# Fitting an antibody to the toxin RelE

How does an antibody grip a surface where oily side chains lie among charged ones? It has to cover the hydrocarbon while leaving each charge a partner or access to water. That was the problem posed by this site on RelE, an addiction module toxin from Helicobacter pylori. Nothing here was measured at the bench: structures and effects on binding alike were computed.

The target sequence: MLMIETSKKFDKDLKILVKNGFDLKLLYKVVENLAKEQPLAPKYKDHPLKGALKDFRECHLKPDLLLVYQIKKQENTLFLVRLGSHSELF

The starting antibody Fv: VH: QVQLVQSGAEVKKPGASVKVSCKASGYSISPFYMHWVRQAPGQGLEWMGWIFAVNGETNYAQKVQGRVTMTADTSTSTAYMDLRSLRSDDTAVYYCARGFFTVGLKVWGQGTTVTVSS VL: DIVMTQTPLSLSVTPGQPASISCKSSQSLLNSDGKQLHYWYLQKPGQPPQLLIYEASNRFSGVPDRFSGSGSGTDFTLKISRVEAEDVGIYYCMQLIQGPYTFGQGTKVEIK

Computed backbone of the complex, before any changes:
């Protein structure tokens, strides 16, 4: 099971969402599966990113709520990078 | 590998306060609940409360409500537990533990011995 | 508060023999997502507790397969198929369904 770490930007993203009533269970269900290295259900649309972000993946907690993450296998780490809408992150 | 490193042992008199620190070495505490659990000599484990570092929200066990303050500093990845008006029955080893929703308390600090005696 | 009751409180086991520890909760530990929020910890002498079993039946990373958890609702069991010297310590069950979170009294396991 991977250790879970976050970027500073993810921490800020999450703080804003929590202030606005974000349901943490949505995040925790997905992160738990990712940390266990288990495939996500199709509804989460998990896929790798392209170009400059090729080392990162994204999935959809909701239709317009994206989790950007990276699995660092050498460090046994699931790294959470960003959390937000497509327009906020890209 | 994540480690939680706690501050050193403390000897206190009744009525004093103690503040225990818990630093997550090289890792963030932001998305996790930091729990505090104590163990009196020869006794079982007693949950004291948690802090959610993202927004500073806390939840305290009723037995210590009013005497405990839990804080967190995400910039230093450090959580703190301040216990006031100490009594002899507060003598215990105090642990911090990093919690994640349904996975439980998987990372524990080494413990901080607090002795309260006259 | 949810009371967690372990039995027995002490076990003395011949090496290589099985051991079984019961934990009963005063309320159901099943959450709305169908997960049993029940956990087993081992505290070896002089060490902090370490997670063995999460969500009633899942072995934590690095836990030997001689450890198994089972149960649902209010009745939970930890089994050790063959007790070894390194298994000595105090075993605690814990619930995370409802604050204040609570532990069982502990079960001390020794080798005879």

Numbering is sequential along each chain. Each round mutated the best design so far, which we will call the baseline.

## The third heavy-chain loop

Round 1 made heavy-chain Val103Leu, and predicted affinity rose sharply. Both side chains lay against target Met1 and Glu32, but leucine's longer reach may have seated the loop better. Heavy-chain Phe101 now touched target Glu32, the backbone of heavy-chain Thr102 hydrogen-bonded to it, and heavy-chain Tyr33 gained a hydrogen bond to target Tyr28. The mutation entered the baseline.

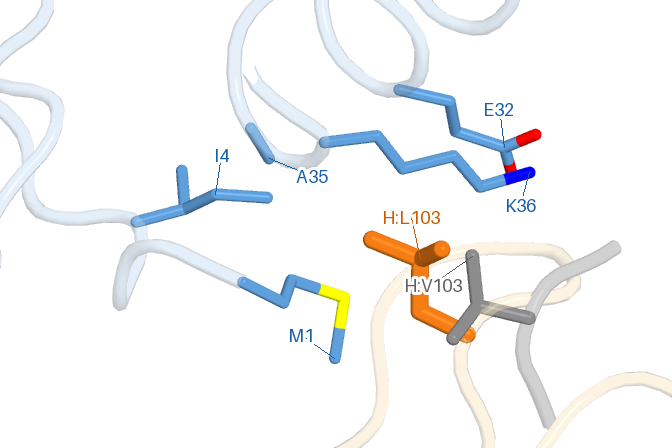
Heavy-chain Val103Leu is shown near target Met1, Ile4 and Glu32, with the old side chain gray, the new one orange and target residues blue. These views use one predicted model apiece and draw its polar contacts as dashes; some don't hold up in repeat predictions, and the text doesn't count them.

Round 2, heavy-chain Phe100Arg, was predicted to weaken binding greatly. Phenylalanine had nestled among target Ile4, Tyr28, Val31 and Glu32, whereas arginine could not be placed reliably. This largely nonpolar patch probably suited a charge poorly, even with a glutamate nearby. Phenylalanine stayed.

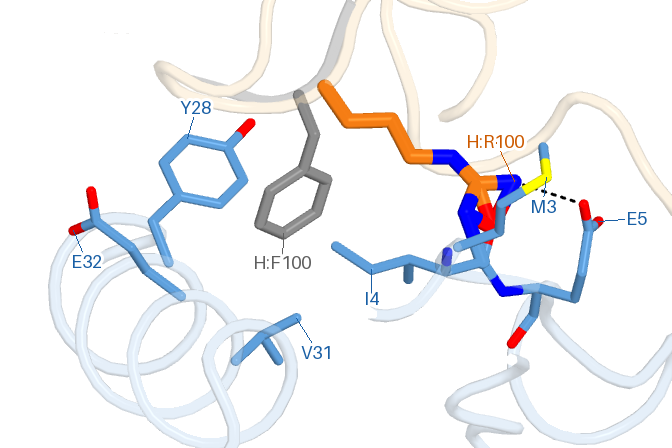
Heavy-chain Phe100Arg is shown with target Ile4, Tyr28, Val31 and Glu32.

In round 3, heavy-chain Ser30Val + Phe101Tyr gave a much better predicted binder. Valine, in the first loop, kept serine's contact with target Asp11 and also reached target Lys15, which gained packing and a hydrogen bond from heavy-chain framework Thr74. Tyrosine lay against target Tyr28 and Glu32, as phenylalanine had. The new contacts clustered around the lysine, but neither mutation was tested alone, so we cannot divide the credit. Both were carried forward.

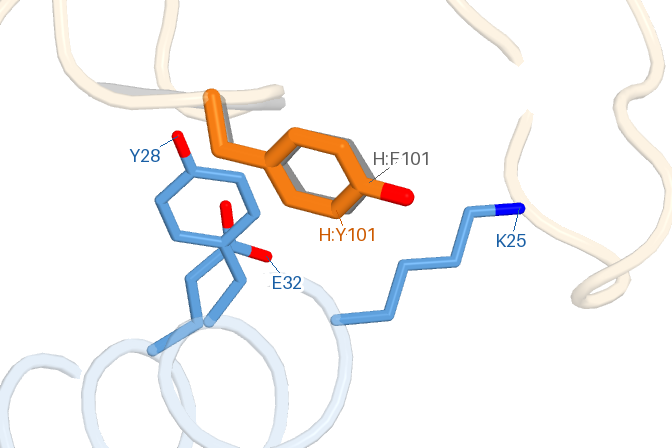
Heavy-chain Phe101Tyr appears beside target Lys25, Tyr28 and Glu32.

Round 4 combined heavy-chain Tyr101His + light-chain Tyr54Gln, leaving predicted binding essentially unchanged. Histidine stayed against target Tyr28 and replaced packing on target Glu32 with a hydrogen bond; glutamine kept tyrosine's contact with target Met1. Light-chain Ser61 gained a hydrogen bond to target Asn76. Meanwhile, heavy-chain Thr102 lost its bonds to target Glu32, and heavy-chain Lys106 left target Met1. Gains and losses may have cancelled, and the baseline stood.

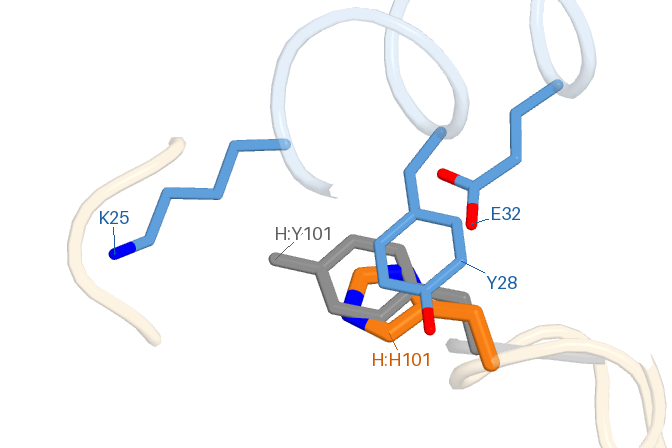
Heavy-chain Tyr101His appears beside target Lys25, Tyr28 and Glu32.

With heavy-chain Leu103Ile in round 5, the modelled interaction got weaker. Isoleucine still met target Met1 and Glu32, but heavy-chain Lys106 lost contact with that methionine. Notice that isoleucine, like the original valine, branches right beside the backbone. Leucine branches farther out, a shape that apparently fitted better, and it was retained.

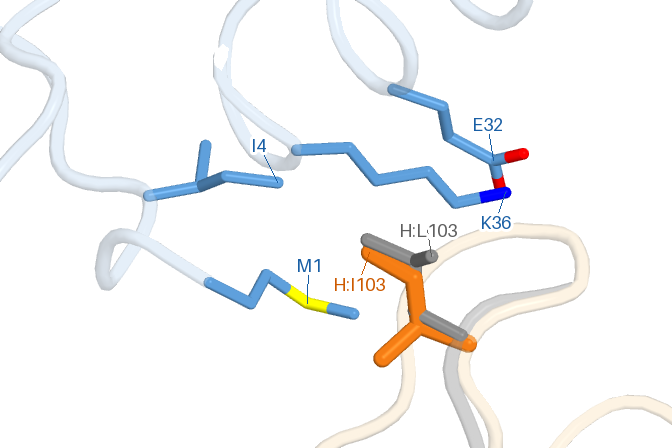
Heavy-chain Leu103Ile is drawn with target Met1, Ile4, Glu32 and Lys36.

Round 6 tried heavy-chain Phe100Met, and predicted affinity fell. Methionine touched target Ile4 and Tyr28 but gave up Val31 and Glu32. Heavy-chain Pro31 and Phe52 gained contacts with target Tyr28, evidently without making up the difference. A slender, flexible chain seemed unable to fill the ring's space, so it was dropped.

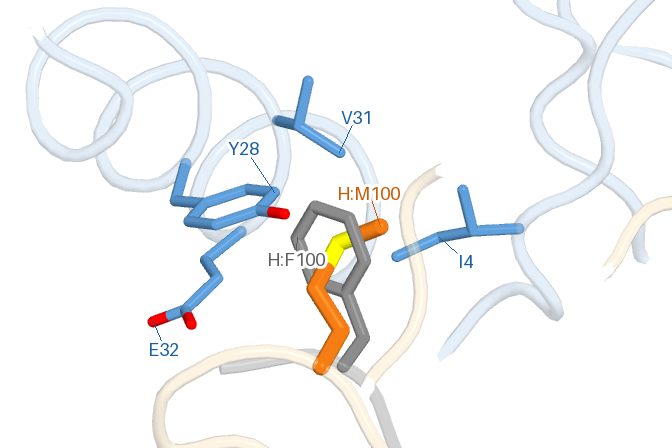
Heavy-chain Phe100Met is drawn among target Ile4, Tyr28, Val31 and Glu32.

Heavy-chain Phe100Asn, in round 7, was a far poorer predicted binder. Of the ring's partners, asparagine only grazed target Ile4, and heavy-chain Ser28 lost its hydrogen bond to target Thr6. The small polar amide presumably left the patch uncovered. Taken with arginine and methionine, it suggested that both bulk and nonpolar character mattered here. The baseline kept its ring.

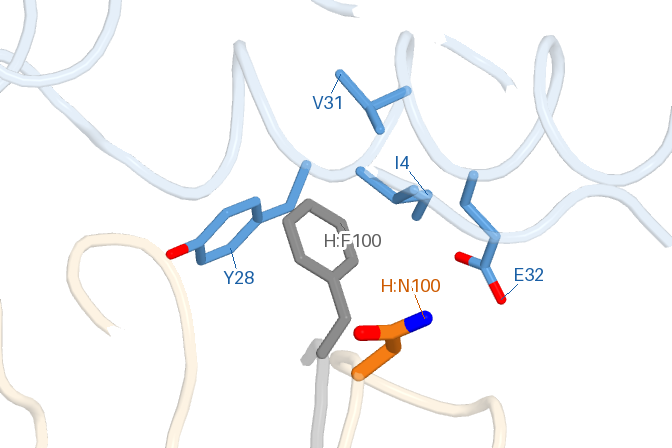
Heavy-chain Phe100Asn is shown among target Ile4, Tyr28, Val31 and Glu32.

## The heavy-chain loops along the target's helices and first strand

Round 8 introduced heavy-chain Val54Gln, and predicted binding was greatly reduced. In the second loop, glutamine touched target Leu14, Lys15 and Val18 just as valine had, while heavy-chain Thr74 lost its packing against that lysine. Similar contacts can hide different chemistry: an amide probably paid to shed its water against this greasy stretch of helix. Valine remained.

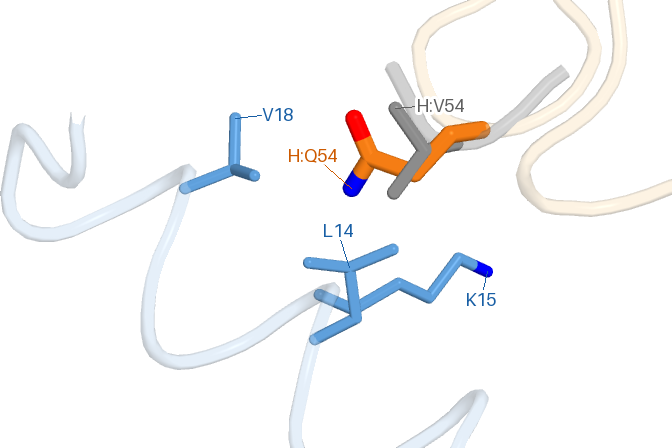
Heavy-chain Val54Gln appears with target Leu14, Lys15 and Val18.

Round 9, heavy-chain Phe32Tyr + Leu103Phe, was predicted to weaken binding. Tyrosine exchanged packing against target Ile4 for a hydrogen bond to its backbone, while heavy-chain Arg98 lost its own bond there. The new phenylalanine added target Ile4 to leucine's partners, and light-chain Asp33 gained a salt bridge to target Lys25. However, target Glu32 lost packing from heavy-chain Phe100 and the backbone bond from heavy-chain Thr102. The larger side chains may have crowded their neighbors, though either could have been responsible. Neither was kept.

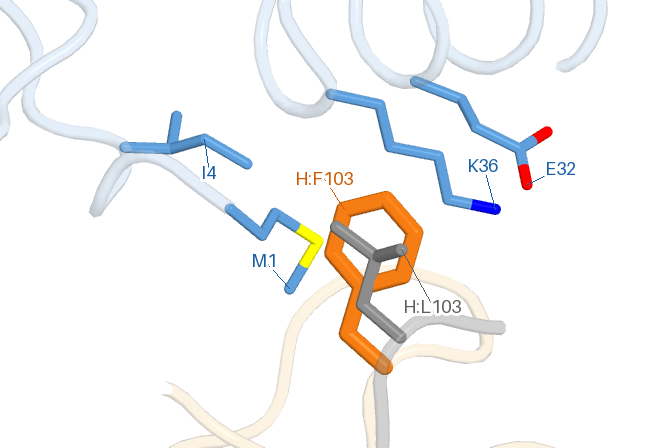
Heavy-chain Leu103Phe is shown near target Met1, Ile4, Glu32 and Lys36.

In round 10, heavy-chain Val54Lys made the modelled interaction much weaker. Where valine had rested on target Leu14, Lys15 and Val18, the new side chain's position was uncertain. A positive charge beside nonpolar residues and another lysine was a plausible cause. The baseline did not change.

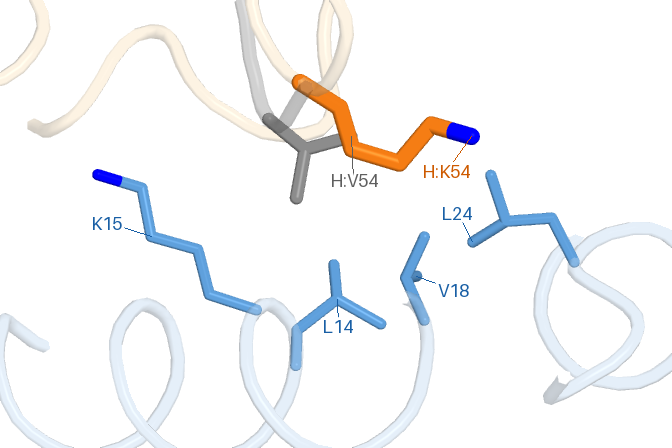
Heavy-chain Val54Lys is drawn with target Leu14, Lys15, Val18 and Leu24.

Round 11 paired heavy-chain Tyr27Asp + Val54Ile, and predicted affinity fell steeply. Aspartate kept tyrosine's contact with target Glu5 but brought negative charges together. Isoleucine retained valine's partners, target Leu14, Lys15 and Val18. Repulsion was a likely contributor, although extra bulk against the helix could also have hurt. The pair was discarded.

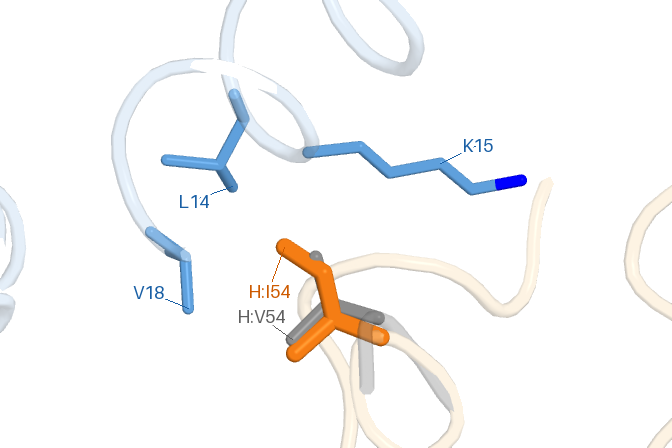
Heavy-chain Val54Ile appears beside target Leu14, Lys15 and Val18.

After heavy-chain Thr102Ser in round 12, predicted binding was about the same. Serine preserved both the side-chain and backbone hydrogen bonds to target Glu32, suggesting that threonine's methyl group contributed little. Threonine stayed in the baseline.

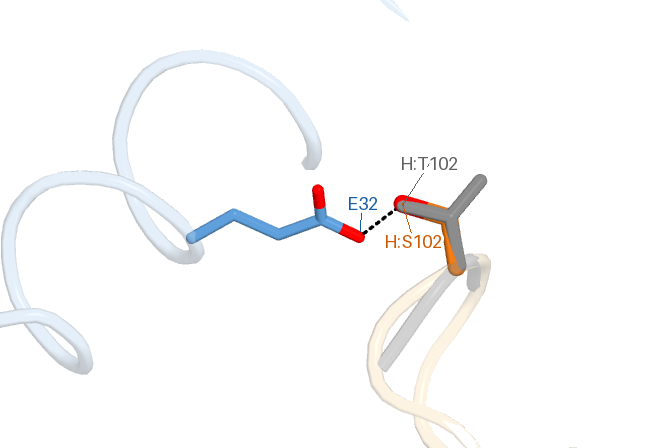
Heavy-chain Thr102Ser is shown with target Glu32.

Round 13 made heavy-chain Pro31Ala + Ala53Pro, and predicted affinity hardly moved. The original proline had rested on target Thr6; its replacement only brushed target Thr6, Phe10 and Leu14. Heavy-chain position 53 had no consistent target contact in either form. Moving a proline can alter loop stiffness, but the contacts did not explain the even result. Neither mutation was adopted.

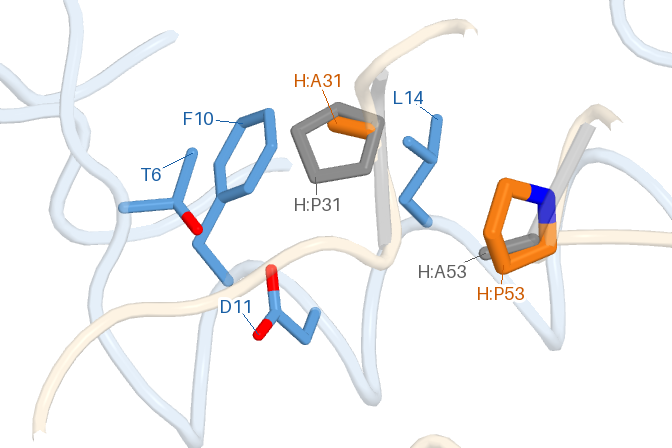
Heavy-chain Pro31Ala + Ala53Pro is drawn with target Thr6, Phe10, Asp11 and Leu14.

Round 14, heavy-chain Phe52Leu, was predicted to strengthen binding. The ring had leaned on target Leu24, while leucine only skimmed target Leu24 and Tyr28. That tyrosine, however, gained a hydrogen bond from the backbone of heavy-chain Pro31 and packing from heavy-chain Tyr33. A smaller side chain may have let the neighboring loop settle closer. Leucine joined the baseline.

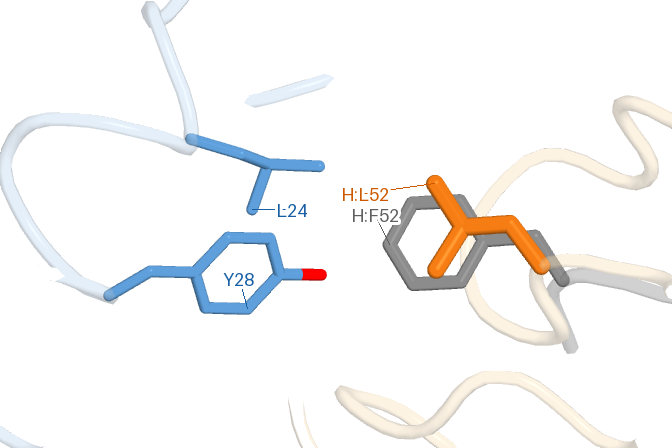
Heavy-chain Phe52Leu appears near target Leu24 and Tyr28.

## The light-chain edge

Round 15 tested light-chain Ser61Trp, and predicted binding was effectively unchanged. Serine's hydrogen bond to the backbone of target Met1 gave way to tryptophan lying against target Asn76. This looked like an even trade, and serine was retained.

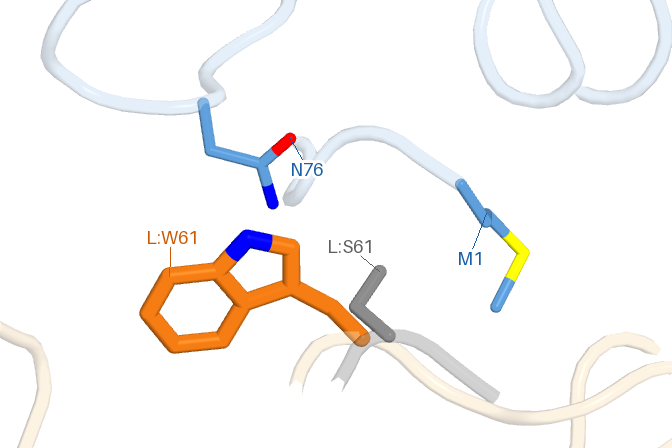
Light-chain Ser61Trp is shown with target Met1 and Asn76.

## The whole interface

The best design came from round 14 and carried heavy-chain Ser30Val + Phe52Leu + Phe101Tyr + Val103Leu. It was a far better predicted binder than the start.

Its sequence: VH: QVQLVQSGAEVKKPGASVKVSCKASGYSIVPFYMHWVRQAPGQGLEWMGWILAVNGETNYAQKVQGRVTMTADTSTSTAYMDLRSLRSDDTAVYYCARGFYTLGLKVWGQGTTVTVSS VL: DIVMTQTPLSLSVTPGQPASISCKSSQSLLNSDGKQLHYWYLQKPGQPPQLLIYEASNRFSGVPDRFSGSGSGTDFTLKISRVEAEDVGIYYCMQLIQGPYTFGQGTKVEIK

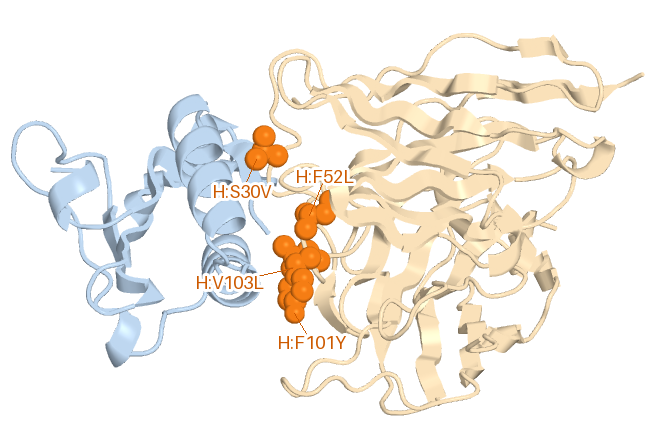
The final complex is shown with the target pale blue, the binder pale orange and side chains that differ from the start as orange spheres.

So what did this target want? The predictions favored nonpolar side chains of particular shapes, mostly on the heavy chain: an aromatic ring at 100 against target Ile4, Tyr28 and Val31, a compact valine at 54 against target Leu14 and Val18, and leucine at 103 beside target Met1. They also favored leucine over phenylalanine at heavy-chain 52, and heavy-chain Val30 and Tyr101 as a pair.

Around that packing, the modelled interface gave the target's charges partners. Heavy-chain Ser28 met target Asp11, heavy-chain Arg98 met target Glu5, and light-chain Asp33 met target Lys29. Target Glu32 paired with light-chain Lys35 and a hydroxyl at heavy-chain 102, where threonine and serine served about equally.

The predictions argued against charged or amide side chains at heavy-chain 100 and 54, against replacing the ring at 100 with methionine, and against branching beside the backbone at heavy-chain 103. More tentatively, they disfavored an acid next to target Glu5 and enlarging heavy-chain 32 and 103 together.